Mutating a minibinder against Gene 19 protein of a Mycobacterium phage

The surface that this binder covered on Gene 19 protein, from a Mycobacterium phage, was mostly helical and rich in acidic side chains, with small nonpolar patches and an adjoining loop. The binder, a 74-residue minibinder, lay against it with two helices. All structures and effects on binding described here came from computation rather than measurement.

Target sequence: MAYATADDVVTLWAKEPEPEVMALIERRLEQVERMIRRRIPDLDARVSSDIFRADLIDIEADAVLRLVRNPEGYLSETDGAYTYQLQADLSQGKLVILDEEWTTLGVNRLSRMSTLVPNIVMPT

Starting binder sequence: SERIREIEKLLRLLKLFIERVKRRAEIVIKEVIRILKNSGDLDAVRQVLDQAEKYFRKARRIYNENIRKIKKLL

In silico complex, binder last:
Amino acid sequence: MAYATADDVVTLWAKEPEPEVMALIERRLEQVERMIRRRIPDLDARVSSDIFRADLIDIEADAVLRLVRNPEGYLSETDGAYTYQLQADLSQGKLVILDEEWTTLGVNRLSRMSTLVPNIVMPT
Amino acid sequence: SERIREIEKLLRLLKLFIERVKRRAEIVIKEVIRILKNSGDLDAVRQVLDQAEKYFRKARRIYNENIRKIKKLL
Repeated sequence: MAYATADDVVTLWAKEPEPEVMALIERRLEQVERMIRRRIPDLDARVSSDIFRADLIDIEADAVLRLVRNPEGYLSETDGAYTYQLQADLSQGKLVILDEEWTTLGVNRLSRMSTLVPNIVMPT
Repeated sequence: SERIREIEKLLRLLKLFIERVKRRAEIVIKEVIRILKNSGDLDAVRQVLDQAEKYFRKARRIYNENIRKIKKLL
């Protein structure tokens, strides 16, 4: 189970989706956390810090939220086609954690920024 | 009436968002105090405050998006 919950996503999204969409959100949150655990094997130890835990929850929720945002922005939210599109995006969309998000979690995804100050400079 | 119910739903969600922002502010303050008491490491304090500033800028944008959603239903 992930540290972020579907409620965390819903709060940021400002929508209450159907139960099927909620279940998909929870599955993708678990996938996001598995991605993070591959890069941060001591994740459970790090969450003893309240601020790290808060950052982790926000990052997990944001990653899934990026799948559910309507990139065209003009489809009706009450349309059945909109619900099918949400399910497809949640089922098939590519989960991405941004470079700045990895840096927030203490992971340096690319260290080529500034050769003078290694591993402490945020990537661009 | 349907518009009013949707507005009320968006307001409930916005209230939950505001409570989340308040909790983050409390966590930030607690962490700064902890650093000052344990080590006095002012560079670490600056890093916590820099991240908090980024968070609250994002929170302001989300708040504004929610307000705009509500206004579209008027």

Below, target residues are labelled as such, and all others belong to the binder. At the start, the first helix ran from the loop at target A14, K15 and E16, past target D8 and D58, to target D50 and I51. The second helix added polar contacts, including a salt bridge from K58 to target D62. Each candidate was made from, and compared with, the current lead, initially the starting design.

1. R20K with K54F was probably a poorer predicted binder. In the first helix, R20 had bridged target D8 and D58, whereas lysine kept the bridge to target D8 and leaned against target T11. F54, in the second helix, found no lasting partner. Neither mutation was isolated, and neither was kept.

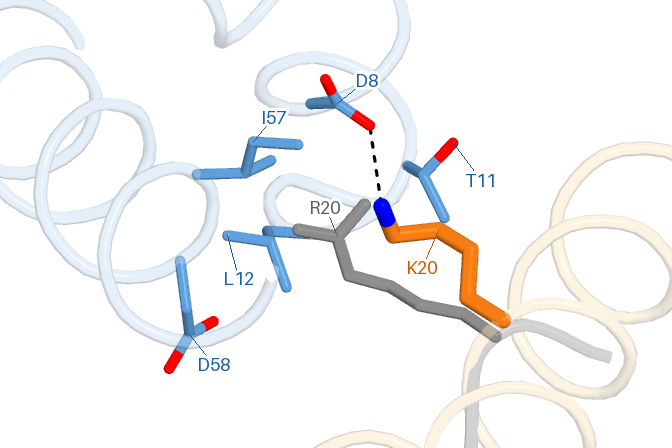
R20K is shown near target D8, T11 and D58, with the old side chain gray, the new one orange and the target's residues blue. In every panel, a dashed line is a polar contact in that particular model; the text goes by what most predictions agree on, which may be fewer bonds.

2. R20S with I27L left predicted affinity about the same. Serine gave up the arginine's salt bridges, while L27, further along the first helix, stayed against target D50 but lost target I51. Q47 gained contact with target V121 and M122, which may have offset the losses. The starting design remained the current lead.

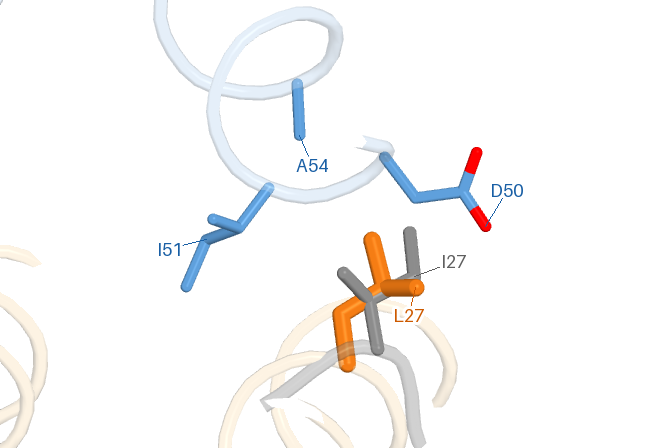
I27L is shown beside target D50, I51 and A54.

3. R24K with K58R was predicted to impair binding. Both positions kept their salt bridges, but K24 lacked the arginine's contact with target A54, including a hydrogen bond to its backbone. L13 also slipped from the target loop toward target V10. Preserving charge was apparently not enough, and the pair was dropped.

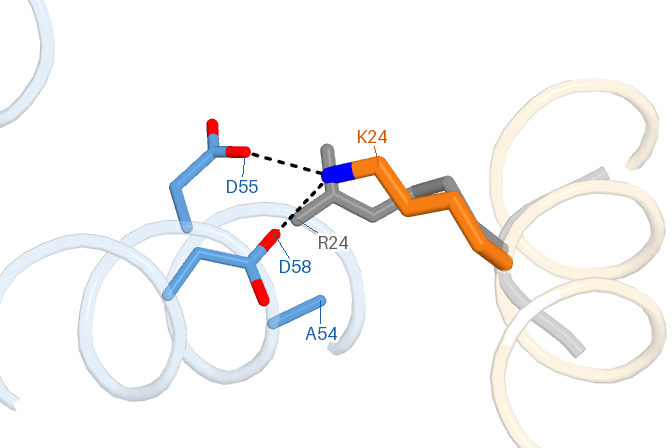
R24K appears with target A54, D55 and D58.

4. L16K with Q51R was predicted to improve binding. L16 in the first helix had only grazed target T11, and Q51 in the second had only grazed target T104. Now K16 formed a salt bridge with target D7, and R51 with target D55. Placing positive charges beside acidic groups plausibly made marginal positions useful. This candidate became the current lead.

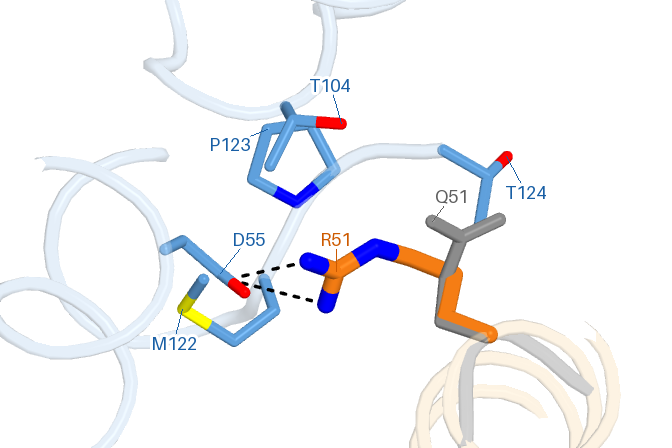
Q51R is shown near target D55 and T104, with the old binder laid onto the new pose.

5. With Q47Y and R51T, predicted affinity was lower. Y47, in the second helix, reached target V117 and I120, but the short threonine lost the salt bridge to target D55, and the binder shifted. New hydrophobic contact thus did not guarantee a gain, although either mutation could have caused the decline.

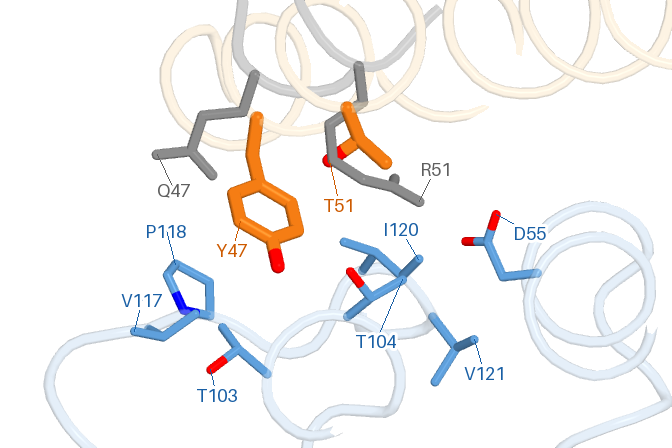
Q47Y and R51T are shown with target D55, T104, V117 and I120.

6. K16L with Q47R was predicted to diminish binding. Restoring leucine removed the salt bridge to target D7, and R47 made no consistent contact. The binder moved, separating F17 from target L12 and R20 from target D58. This suggested that K16 was useful, without ruling out harm from Q47R.

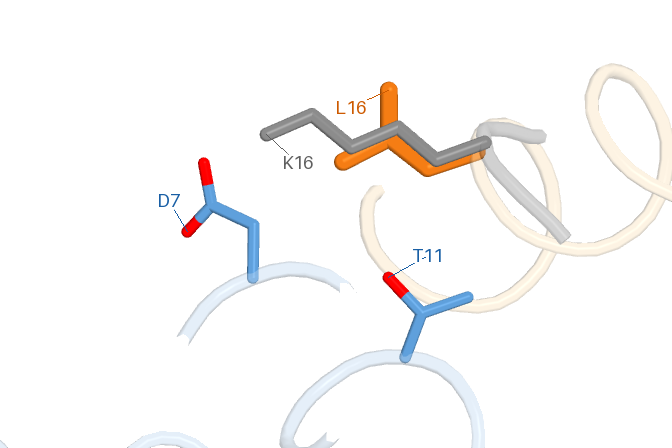
K16L appears beside target D7 and T11.

7. K9R with R34N gave a poorer predicted binder. R9 added a salt bridge to target E16, which lysine had merely rested against, and position 34 had no stable contact before or after. In the second helix, K69 lost its hydrogen bond to the backbone of target W13. Contacts at the mutated positions did not explain the decline.

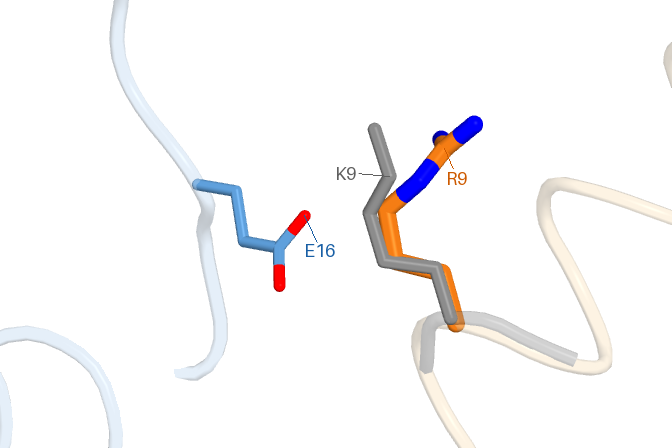
K9R is shown next to target E16.

8. K9R alone made no clear difference to predicted binding and was not kept. The binder shifted, and this time the arginine only brushed target E16. That pointed to R34N, or the combination, as the problem in the previous candidate.

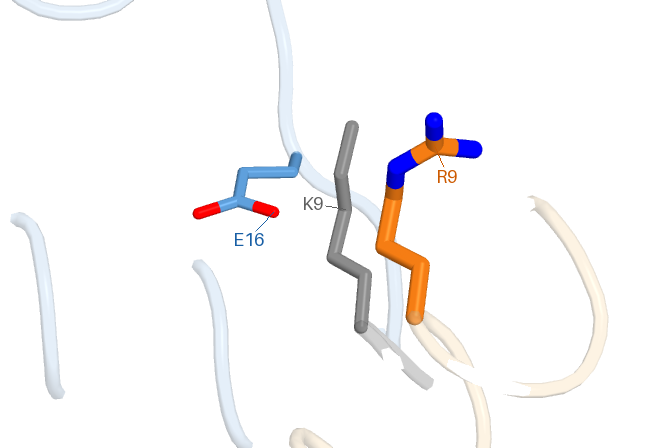
Target E16 is drawn alongside K9R.

9. Combining K9R with R20K lowered predicted affinity. K20 kept the salt bridge to target D58 but let go of target D8 and L12, and in the shifted pose K16 parted from target D7. Since K9R alone was neutral, R20K was the likelier cause. Serine had been tolerated here in candidate 2, however, so losing the arginine's contacts was not a full explanation.

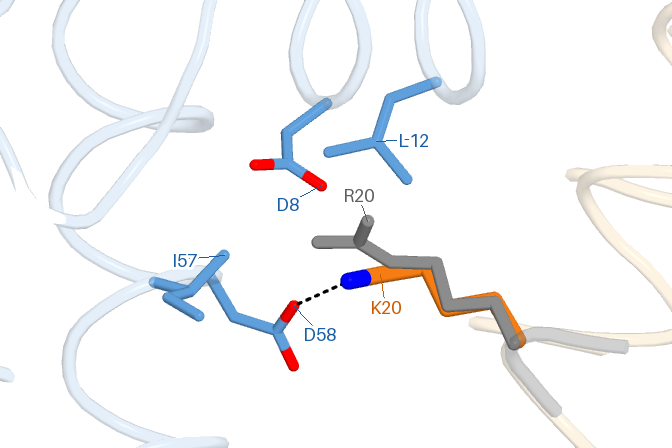
R20K is shown among target D8, L12, I57 and D58.

10. With K9R and I27L, predicted binding was essentially unchanged. R9 formed a salt bridge with target E16, while L27 again touched target D50 without reaching target I51. The binder shifted and R51 lost its bridge to target D55, so gains and losses may have cancelled. Candidate 4 remained the current lead.

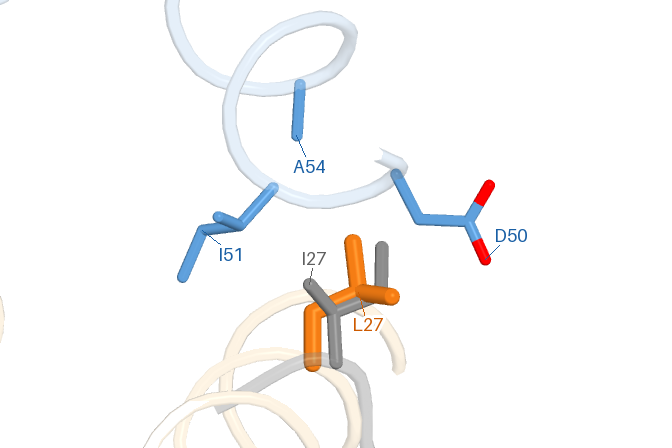
I27L appears with target D50, I51 and A54.

11. R24Y with N66Y was predicted to boost binding. Y24 stayed against target A54 but gave up the salt bridges to target D55 and D58. In the second helix, N66 had scarcely reached target A14, whereas Y66 lay against it and hydrogen-bonded to the backbone of target T11. As the pose adjusted, K58 picked up target D58 and I62 met target L12. The longer reach of Y66 looked the likelier benefit, and both tyrosines were carried forward in the current lead.

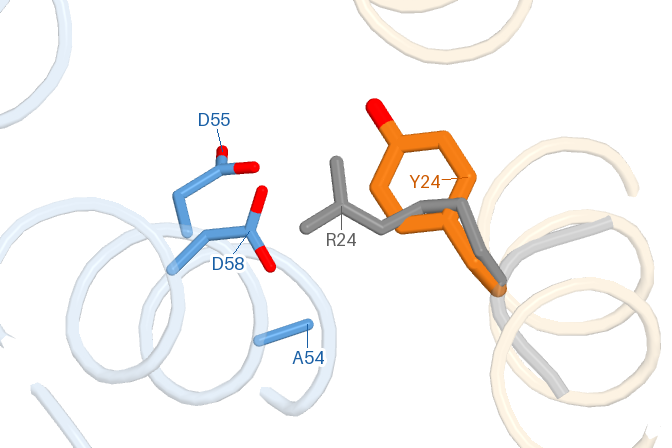
R24Y is shown near target A54, D55 and D58.

12. Y66F with K69V made a far poorer predicted binder. Phenylalanine still touched target A14 but lacked the hydroxyl that could bond to the backbone of target T11. Valine lost the hydrogen bonds from K69 to the backbone of target W13 and A14. Bonding to this stretch of backbone therefore seemed important, though the cost could not be divided between the mutations.

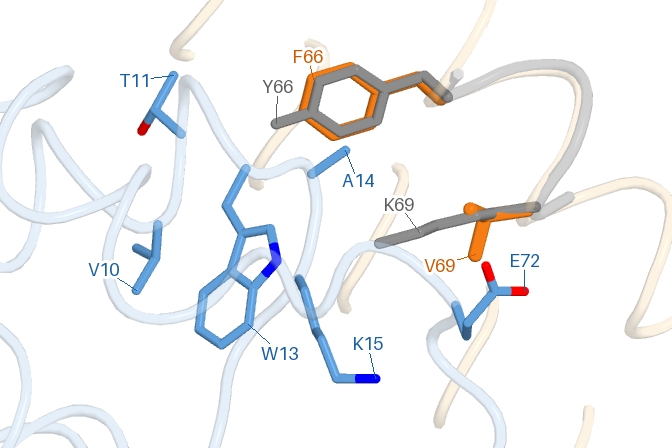
Y66F and K69V are shown with target T11, W13, A14 and K15.

13. Reverting two positions with Y24R and R51Q left predicted affinity about level. R24 regained its salt bridges to target D55 and D58 and its hydrogen bond to the backbone of target A54. Q51 traded the bridge to target D55 for a hydrogen bond to target T104. The reversions were not kept, but they hinted that Y66 mattered more than Y24.

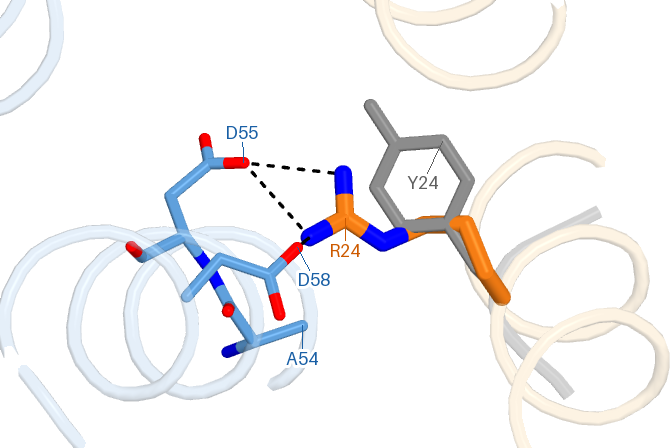
Y24R appears beside target A54, D55 and D58.

14. R51Q alone was also neutral for predicted binding and was not kept. Glutamine again hydrogen-bonded to target T104, perhaps compensating for the lost salt bridge to target D55. This candidate and the previous one differed only at position 24, so tyrosine and arginine seemed comparable there, which supported N66Y as the main gain in candidate 11.

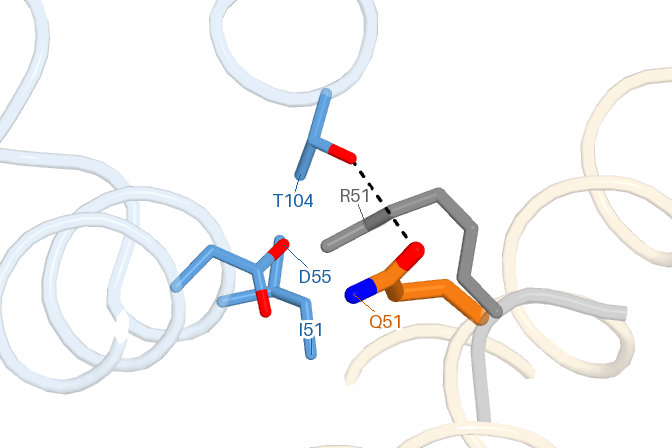
R51Q is shown with target I51, D55 and T104.

15. L10V with K58D was predicted to impair binding. L10 had been only marginally in touch with target A14, but K58 had bridged target D58 and D62. Aspartate lost those bridges and put a negative charge near an acidic patch, and I62 came away from target L12. The charge reversal was the more plausible cause, although it was not tested alone.

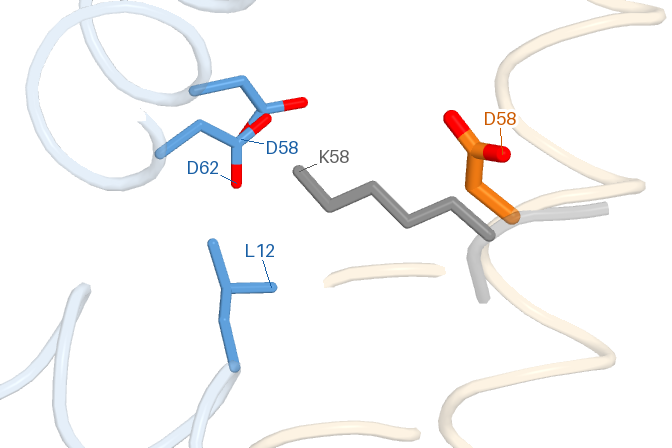
K58D is shown near target L12, D58 and D62.

16. With I27Y, predicted affinity was slightly higher. Tyrosine kept the isoleucine's contacts with target D50 and I51 and extended to target A54. Nearby, Y24 settled against target I51 and D55, forming a hydrogen bond with the latter. The bulky ring probably covered this patch more fully, and the candidate became the current lead.

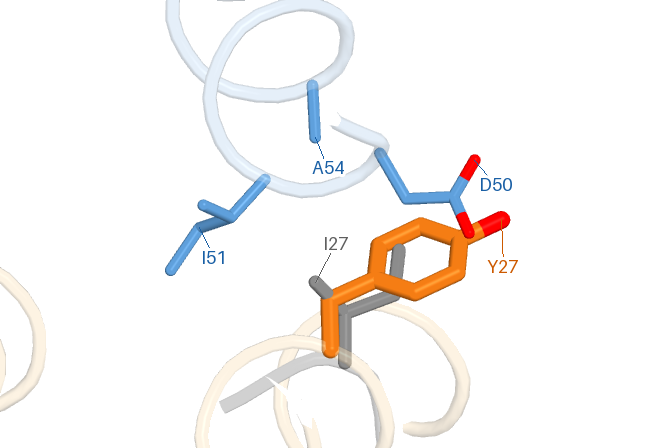
I27Y appears with target D50, I51 and A54.

17. L13K with Y27N was predicted to diminish binding sharply. K13 kept contact with target V10 and added a salt bridge to target E16, but the small, polar N27 lost target I51 and A54. K16 also lost contact with target T11, and R20 loosened its hold on target D8. Reduced nonpolar coverage may have outweighed the new bridge, with either mutation potentially contributing.

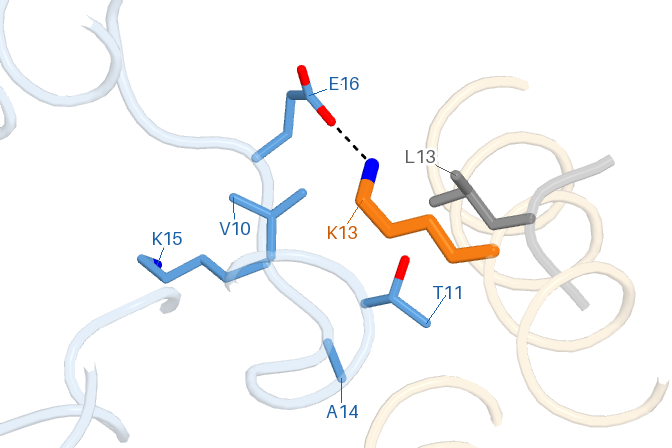
L13K is shown beside target V10, A14 and E16.

The best design overall was candidate 16, which carried L16K, R24Y, I27Y, Q51R and N66Y. It was a far better predicted binder than the starting design, and its interface was modelled with confidence.

Final binder sequence: SERIREIEKLLRLLKKFIERVKRYAEYVIKEVIRILKNSGDLDAVRQVLDRAEKYFRKARRIYNEYIRKIKKLL

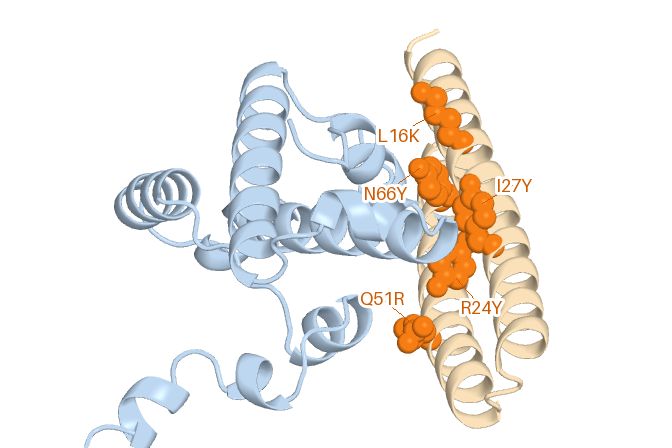
The whole final complex is shown with the target pale blue, the binder pale orange and the side chains that differ from the start as orange spheres.

Taken together, the predictions favored long, positively charged side chains facing the target's acids: K16 at target D7, R20 between target D8 and D58, and K58 at target D58 and D62. They also favored hydrogen-bond donors able to reach the backbone of target T11, W13 and A14, as Y66 and K69 did. Over target I51 and A54, tyrosine had a slight edge at position 27. Position 24 accepted tyrosine or arginine, and position 51 arginine or glutamine. Nonpolar L13, F17 and I62 covered target V10 and L12, although F17 and I62 were never varied.

The predictions argued against an acid at position 58, lysine in place of R20, removing the donors at positions 66 and 69 together, and pairing lysine at 13 with asparagine at 27. All of those warnings came from double mutants, so they apply less firmly to any single mutation. An added salt bridge to target E16 never accompanied a predicted gain, so the results favored preserving the backbone hydrogen bonds, central salt bridges and nonpolar coverage over reaching for that charge.